# Tuning a nanobody against a SnoaL-like protein

The target is a SnoaL-like domain-containing protein from Pseudonocardiaceae.

Target sequence: MQTTVHRLYAALAAGDVPAAAAVLRPDAVLHVPGTHPLAGEHAGIPAILEFLSATRARSDAGERIDVLDVLDGRDHVAVYCRVRAERGPATLDNPTVHLLRLEDDRVAEIWFHNREQAPVDAFWSGR

Starting nanobody, numbered sequentially along the chain: QVQLQESGGGLVQAGGSLRLSCAKSGRTFSIILMGWFRQAPGKEREFVAAILWGSGSTNYADSVKGRFTILRDKGMNTAYLQMNSLEPEDTAVYYCAALVYDESEDDNEYFWGQGTQVTVSS

Predicted structure:
Amino acid sequence: MQTTVHRLYAALAAGDVPAAAAVLRPDAVLHVPGTHPLAGEHAGIPAILEFLSATRARSDAGERIDVLDVLDGRDHVAVYCRVRAERGPATLDNPTVHLLRLEDDRVAEIWFHNREQAPVDAFWSGR
Amino acid sequence: QVQLQESGGGLVQAGGSLRLSCAKSGRTFSIILMGWFRQAPGKEREFVAAILWGSGSTNYADSVKGRFTILRDKGMNTAYLQMNSLEPEDTAVYYCAALVYDESEDDNEYFWGQGTQVTVSS
Repeated sequence: MQTTVHRLYAALAAGDVPAAAAVLRPDAVLHVPGTHPLAGEHAGIPAILEFLSATRARSDAGERIDVLDVLDGRDHVAVYCRVRAERGPATLDNPTVHLLRLEDDRVAEIWFHNREQAPVDAFWSGR
Repeated sequence: QVQLQESGGGLVQAGGSLRLSCAKSGRTFSIILMGWFRQAPGKEREFVAAILWGSGSTNYADSVKGRFTILRDKGMNTAYLQMNSLEPEDTAVYYCAALVYDESEDDNEYFWGQGTQVTVSS
């Protein structure tokens, strides 16, 4: 559990898209809340990787995730973190919980539970 | 079985350019992405660049942004890494990797090439 989640967030921090993909189940689903263009259900590895690519295309350097705590449950892991991004003078600083459901030591589902959704919507909807 | 054949490595002076290629052959699986990693002596292998096979979207390590370009030729099942403005710190063995989807097993598999040496002299 901890090792798989650790590998995912280390891969994301390094921008190592192949390593991030390696810890996902083939049928993994990412659920992104909100009303911005990147919101919605991203089903399967190709769609999840396109979501990551879209965050990089809509920001200066993609998202940076500061992991604050990892709360390990039976089938789920909650990652308490801060997600930051910039686009010129526009900034995102999002306290959030990423809820991960694990299956066979791989990530099967991901939900983002943002503390405040409006700033997230504003950032990803902006130019 | 999937096989990855790398080529294009060699010795080049600082400031120079090289182009690596990696051709996938063997069993017919859907390619999800292809990418390049490198490992210098005494260091851990590090990510260099990746390209999503369907869309062509690219991702790069910070250390190579602006200098390296990854490209694909879907018809030839081949990825290329154009390396410009090479520095001595780029000296490493470069490994190609492919993530493929095996529909018959309903699973993803990684395959790695054997590596090609890139040496950048001062």

Nothing here is measured in a lab: every structure is computed, and every effect is judged from the predicted interface.

## Trial 1: Position 107

Problem: The binder's Asp107, in CDR3, forms a salt bridge with the target's Arg106. What happens with phenylalanine in its place?

Solution: The design ranks worse. The ring only grazes the target's Pro26. Although the binder's Ile32 and Asn108 gain contacts, these apparently cannot replace the lost charge pair.

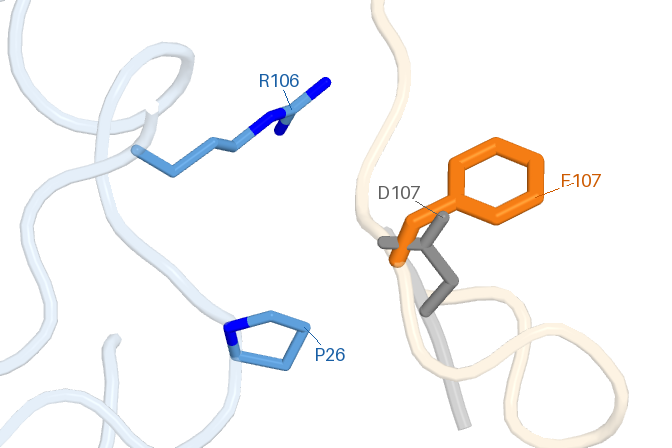
Phenylalanine (orange) in place of Asp107 (gray), with the target's Pro26 and Arg106 (blue). Here and below, any dashes link polar atoms that lie close in one sampled model; the text follows the consensus of the predictions, so the two can differ.

## Trial 2: Position 57

Problem: In CDR2, Ser57 hydrogen-bonds to the target's Glu50 and Ser53. How does isoleucine fare instead?

Solution: Computed binding holds about level. Isoleucine rests against the same residues without hydrogen bonds, and the binder's Ser55 loses its bond to Glu50. Added packing may offset the polar losses. The starting design stays.

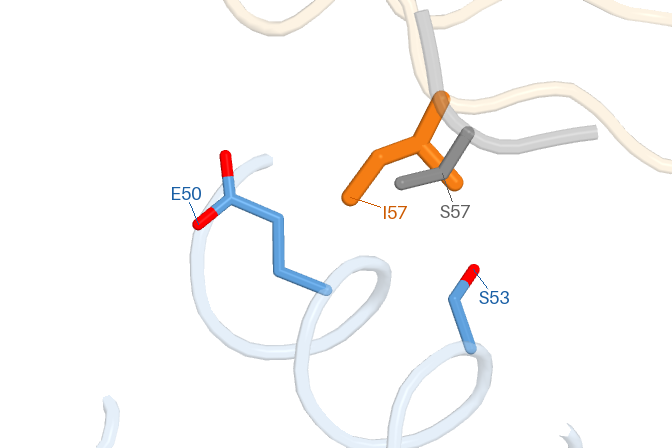
Isoleucine in place of Ser57, with the target's Glu50 and Ser53.

## Trial 3: Position 107

Problem: What does glutamine do in place of Asp107, the binder's salt-bridge partner for the target's Arg106?

Solution: It ranks far worse, and the prediction cannot place the nanobody reliably. Both replacements remove the negative charge, suggesting that Arg106 favors an acidic partner. Why glutamine costs more than phenylalanine is unclear.

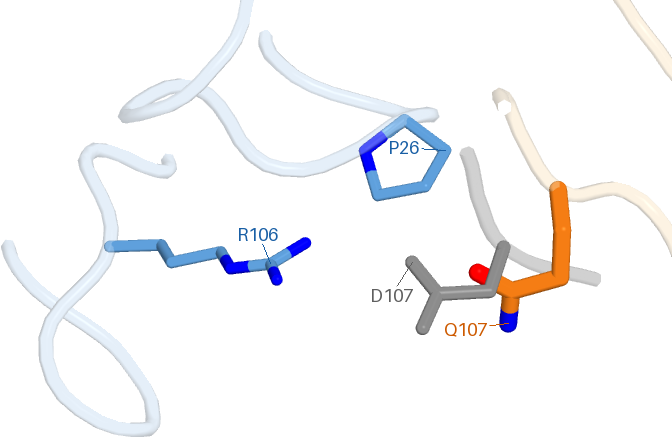
Glutamine in place of Asp107, with the target's Pro26 and Arg106.

## Trial 4: Position 33

Problem: Leu33, in CDR1, lies against the target's Pro18. What comes of methionine in its place?

Solution: The mutation is predicted to be very harmful, leaving no trustworthy binding arrangement to inspect. Methionine is hydrophobic too, but longer and more flexible, so leucine's particular shape may matter.

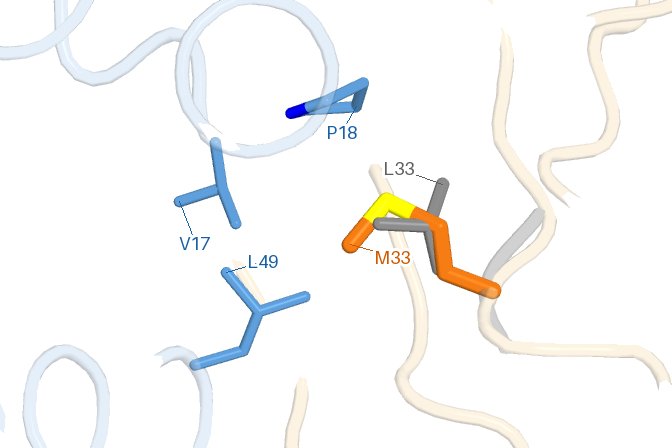
Methionine in place of Leu33, with the target's Val17, Pro18 and Leu49.

## Trial 5: Position 59

Problem: Asn59, in CDR2, touches the target's Val17 and Arg56, and hydrogen-bonds to Arg56 and the Gly15 backbone. How does phenylalanine compare?

Solution: It comes out far ahead in the prediction and becomes the running best. The hydrogen bonds vanish, but the ring sits against the target's Val17, Leu52, Ser53 and Arg56, while the binder's Leu99 reaches the target's Ala21. Covering this partly hydrophobic patch is probably worth more than exposed hydrogen bonds, for which water competes.

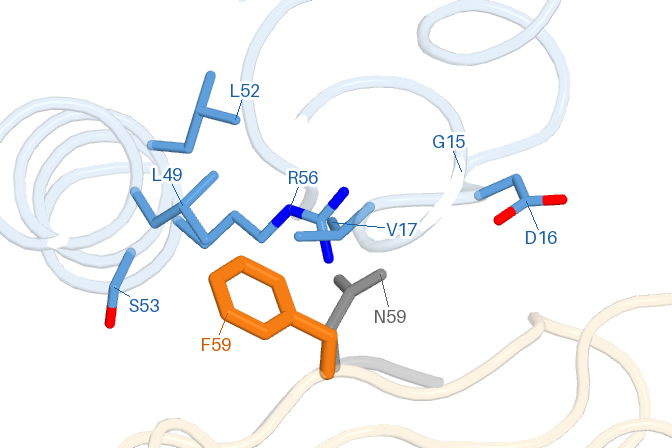
Phenylalanine in place of Asn59, with target residues including Val17, Leu52, Ser53 and Arg56.

## Trial 6: Position 59

Problem: The binder's Phe59 now covers the target's Val17, Leu52, Ser53 and Arg56. What happens with valine there?

Solution: Computed binding goes down sharply. Valine keeps Val17 and Arg56 but falls short of Leu52 and Ser53, and the binder's Leu99 lets go of the target's Ala21. The patch seems to need reach as well as hydrophobicity. Phe59 stays.

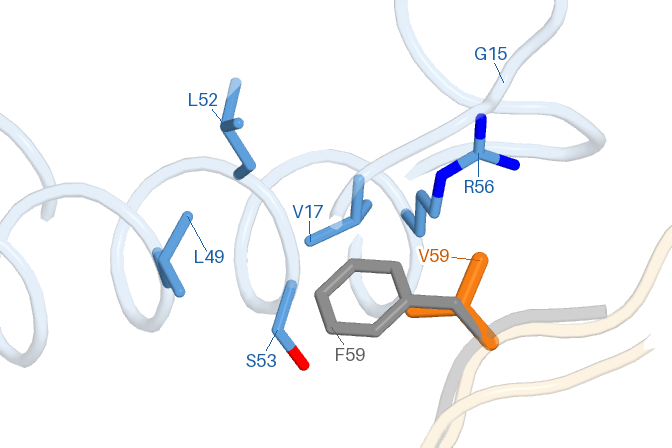
Valine in place of Phe59, with target residues including Val17, Leu52, Ser53 and Arg56.

## Trial 7: Position 55

Problem: Ser55, in CDR2, hydrogen-bonds to the target's Glu50. How does aspartate fare in its place?

Solution: This is expected to be a much weaker binder. Aspartate puts a negative charge beside Glu50, and the binder's Ser57 trades its bond to Glu50 for one to the target's Ser53. Repulsion and lost hydrogen bonds are the likely causes.

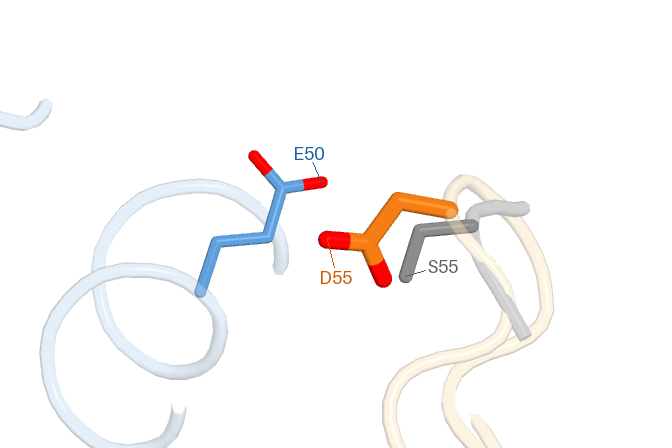
Aspartate in place of Ser55, with the target's Glu50.

## Trial 8: Position 52

Problem: The binder's Leu52, in CDR2, leans on the target's Leu49 and Glu50. What does isoleucine do here?

Solution: The mutation is predicted to be harmless, with no clear gain. Isoleucine touches the same residues, presumably because it matches leucine in size and hydrophobicity. The running best keeps leucine.

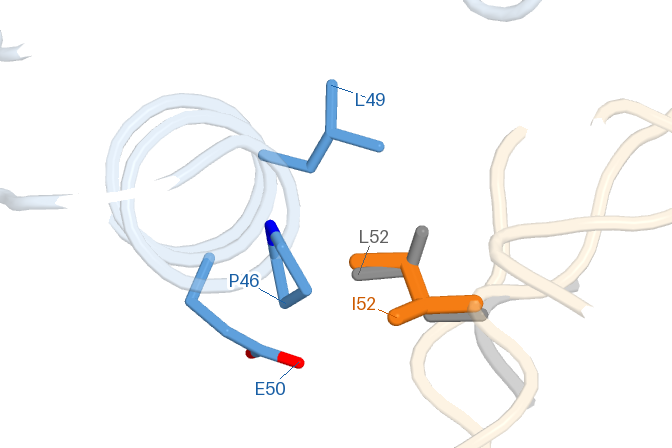
Isoleucine in place of the binder's Leu52, with the target's Pro46, Leu49 and Glu50.

## Trial 9: Position 101

Problem: Tyr101, in CDR3, rests on the target's Pro26. What follows from valine in its place?

Solution: The design ranks about the same. Valine still meets Pro26, while the binder's Ile32 and Asn108 pick up the target's Ile45 and Arg106, respectively. The aromatic ring appears dispensable, but the mutation is not carried forward.

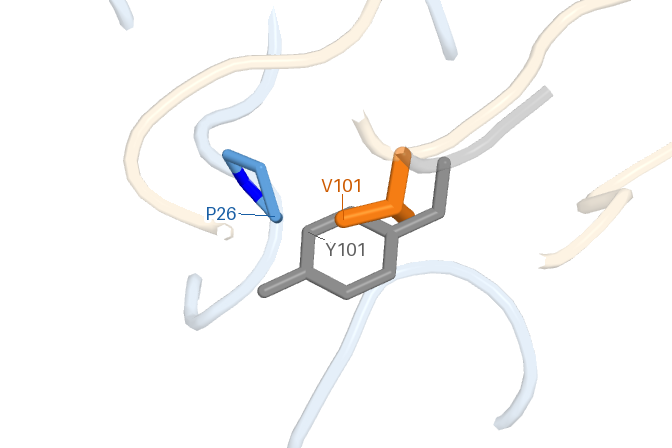
Valine in place of Tyr101, with the target's Pro26.

## Trial 10: Position 57

Problem: In the running best, Ser57 hydrogen-bonds to the target's Glu50. How does threonine compare?

Solution: Computed binding goes up, and Thr57 joins the running best. Threonine keeps the hydrogen bond and also nestles against Glu50. The binder's Ile32 gains the target's Ile45 and Pro46, though Phe59 loses touch with the target's Arg56. Threonine plausibly benefits from combining serine's hydroxyl with some of the packing that isoleucine offered.

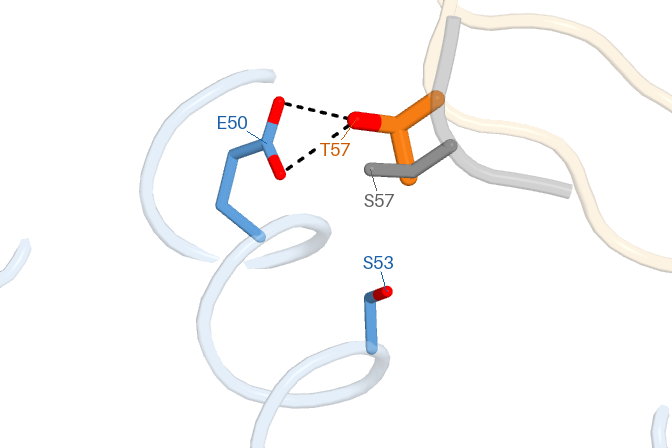
Threonine in place of Ser57, with the target's Glu50 and Ser53.

## Trial 11: Position 50

Problem: The binder's Ala50, in CDR2, touches the target's Pro18. What happens with tyrosine instead?

Solution: It falls far behind in the prediction. Tyrosine still contacts Pro18, but the binder's Ile32 loses the target's Ile45. The contacts explain little, though a large ring may crowd a spot already shared with the binder's Leu33, Phe37 and Phe47.

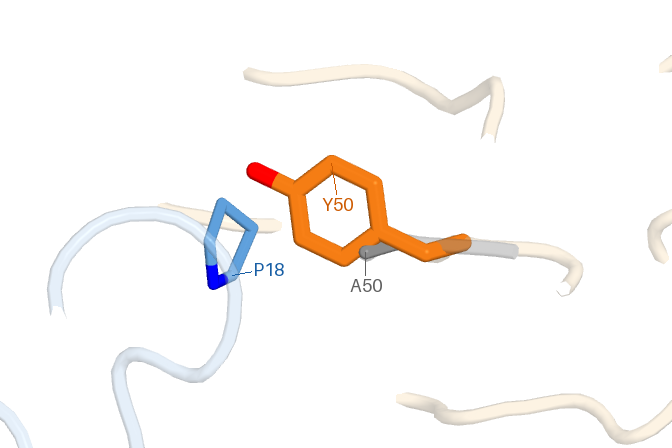
Tyrosine in place of Ala50, with the target's Pro18.

## Trial 12: Position 33

Problem: How does aspartate fare in place of Leu33, the CDR1 residue lying against the target's Pro18?

Solution: The design ranks far worse. Aspartate only brushes the target's Pro18, Ala21 and Leu49, and the binder's Ile32 loses the target's Pro46. These nonpolar neighbors offer a charge no partner, which probably compounds the loss of leucine's fit.

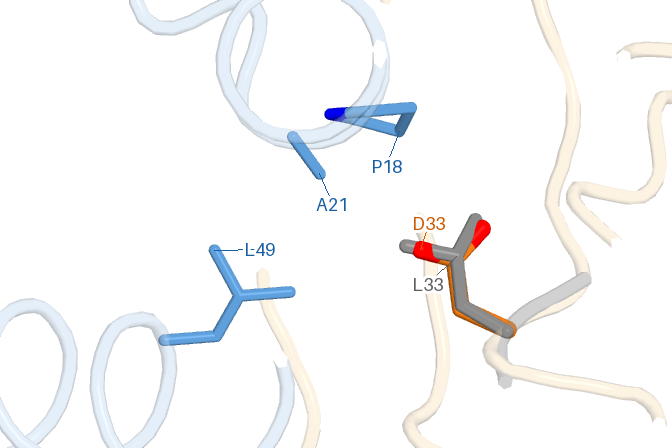
Aspartate in place of Leu33, with the target's Pro18, Ala21 and Leu49.

## Trial 13: Position 106

Problem: The binder's Asp106, in CDR3, makes only light contact with the target's Arg25 and Pro26. What does tyrosine do in its place?

Solution: Computed binding is essentially unchanged. Tyrosine skims the same residues, and the binder's Asn108 loses a hydrogen bond to the target's Leu24 backbone. This side chain seems peripheral, unlike neighboring Asp107. Aspartate stays.

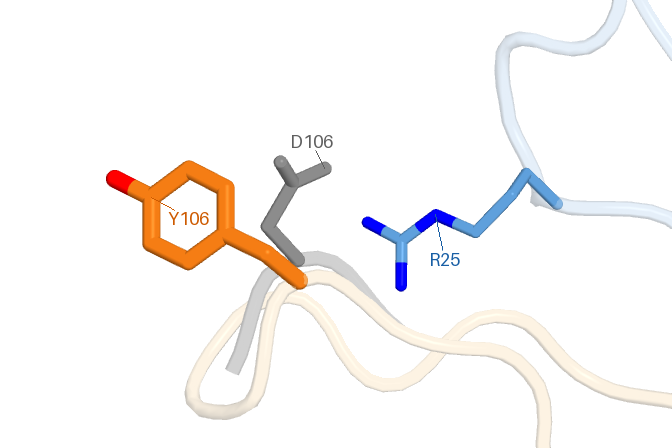
Tyrosine in place of Asp106, with the target's Arg25.

## Trial 14: Position 52

Problem: The binder's Leu52 still touches the target's Leu49 and Glu50. With Thr57 now present, how does isoleucine compare?

Solution: Again the two rank about level, and leucine stays. Isoleucine additionally reaches the target's Pro46, and the backbone of the binder's Asp106 bonds to the target's Arg25. Either hydrophobic shape seems adequate, and extra contacts need not bring a predicted gain.

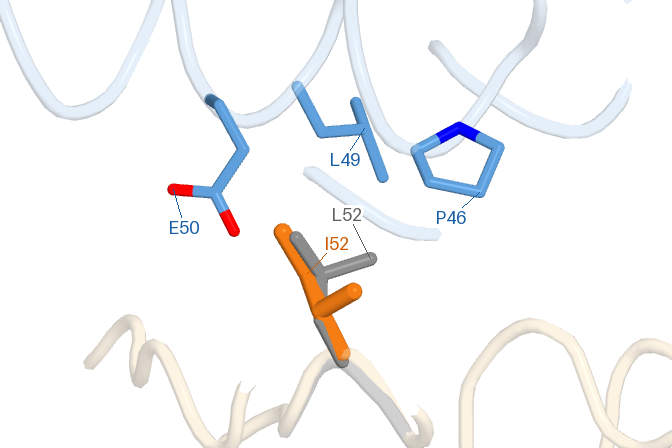
Isoleucine in place of the binder's Leu52, with the target's Pro46, Leu49 and Glu50.

## Trial 15: Position 52

Problem: What comes of arginine in place of the binder's Leu52, next to the target's Leu49 and Glu50?

Solution: The mutation is predicted to be very harmful, and the complex no longer settles into a dependable arrangement. Arginine could in principle pair with Glu50, but a long, charged side chain probably fits poorly against Leu49, where leucine and isoleucine both serve.

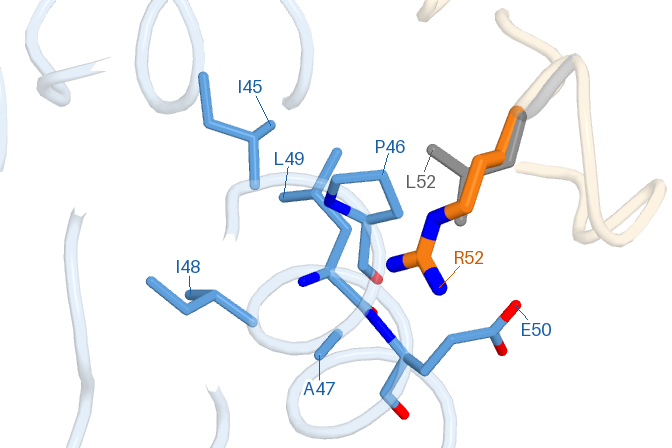
Arginine in place of the binder's Leu52, laid onto the earlier design's pose, with the target's Ile45 through Glu50.

## Trial 16: Position 108

Problem: Asn108, in CDR3, touches the target's Pro26 and hydrogen-bonds to its Leu24 backbone. How does threonine fare there?

Solution: It comes out neither ahead nor behind in the prediction. Threonine keeps Pro26 and hydrogen-bonds to the target's Arg106 instead of Leu24, apparently an even trade. The running best retains asparagine.

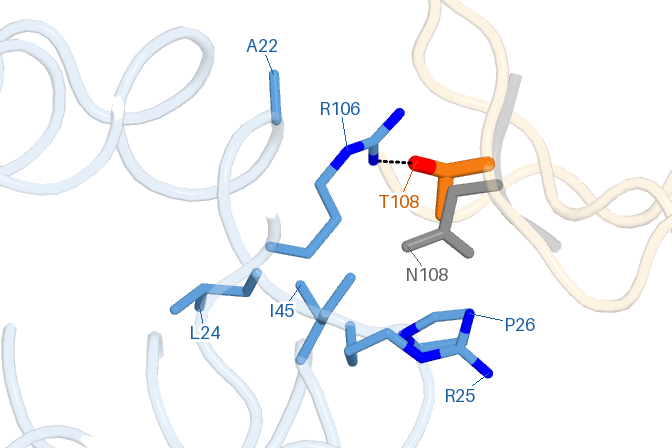
Threonine in place of Asn108, with target residues including Leu24, Pro26 and Arg106.

## Trial 17: Position 110

Problem: Tyr110, in CDR3, lies against the target's Pro18 and Ala22. What happens with leucine in its place?

Solution: This is expected to be a stronger binder, and it becomes the running best. Leucine itself only grazes Pro18. Elsewhere, the binder's Leu99, Leu52 and Asp106 backbone gain contacts with the target's Ala22, Pro46 and Arg25, respectively. The benefit may be indirect, with a smaller side chain letting the rest settle closer.

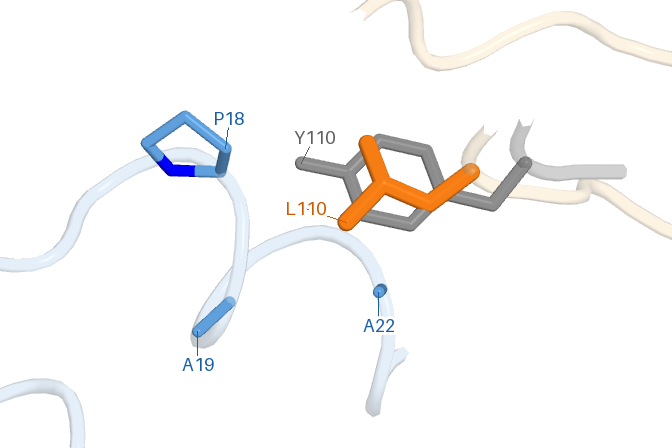
Leucine in place of Tyr110, with the target's Pro18, Ala19 and Ala22.

## Trial 18: Position 33

Problem: The binder's Leu33 remains against the target's Pro18. How does tyrosine compare?

Solution: Computed binding drops steeply. Tyrosine still touches Pro18, but the binder's Phe37, Leu52 and Phe59 lose the target's Asp16, Pro46 and Leu52, respectively. The ring may wedge the surfaces apart. Together with methionine and aspartate, this suggests a site closely matched to leucine.

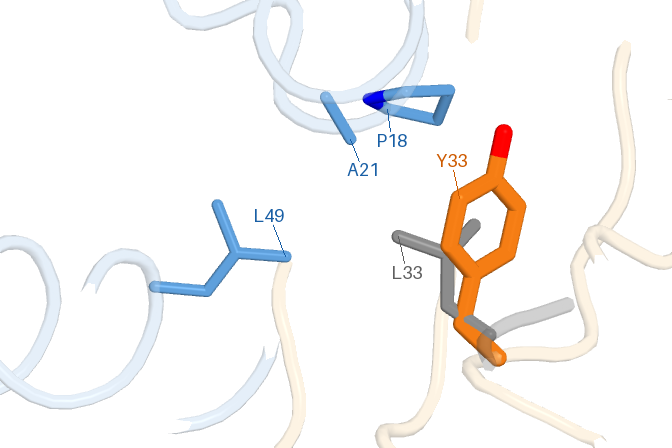
Tyrosine in place of Leu33, with the target's Pro18, Ala21 and Leu49.

## What this target wants

The best design overall carries phenylalanine in place of Asn59, threonine in place of Ser57 and leucine in place of Tyr110. It ranks far better than the start, and its interface is predicted with confidence.

Final sequence: QVQLQESGGGLVQAGGSLRLSCAKSGRTFSIILMGWFRQAPGKEREFVAAILWGSGTTFYADSVKGRFTILRDKGMNTAYLQMNSLEPEDTAVYYCAALVYDESEDDNELFWGQGTQVTVSS

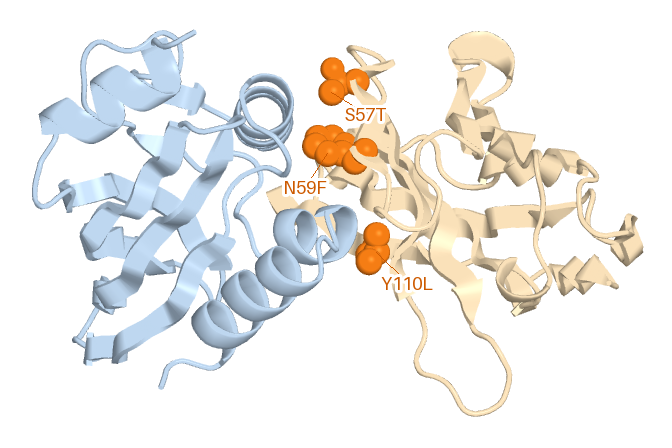
The final complex, with the target in pale blue, the binder in pale orange and side chains that differ from the start as orange spheres.

The predictions favor a close, nonpolar fit around the target's Pro18, supplied by the binder's Leu33 and small Ala50 alongside the untested framework residues Phe37 and Phe47. They favor a large hydrophobic ring at binder position 59, over the target's Val17, Leu49, Leu52 and Ser53, and leucine or isoleucine at binder position 52. Leucine is preferred to tyrosine at 110.

The favored polar partners are hydroxyls from Ser55 and Thr57 for the target's Glu50, and Asp107 for the target's Arg106. Binder positions 101, 106 and 108 each tolerate the one alternative tried.

In the binder, the predictions argue against bulky rings at 33 or 50, methionine or aspartate at 33, arginine at 52, a negative charge at 55, shrinking the side chain at 59, and removing the charge at 107.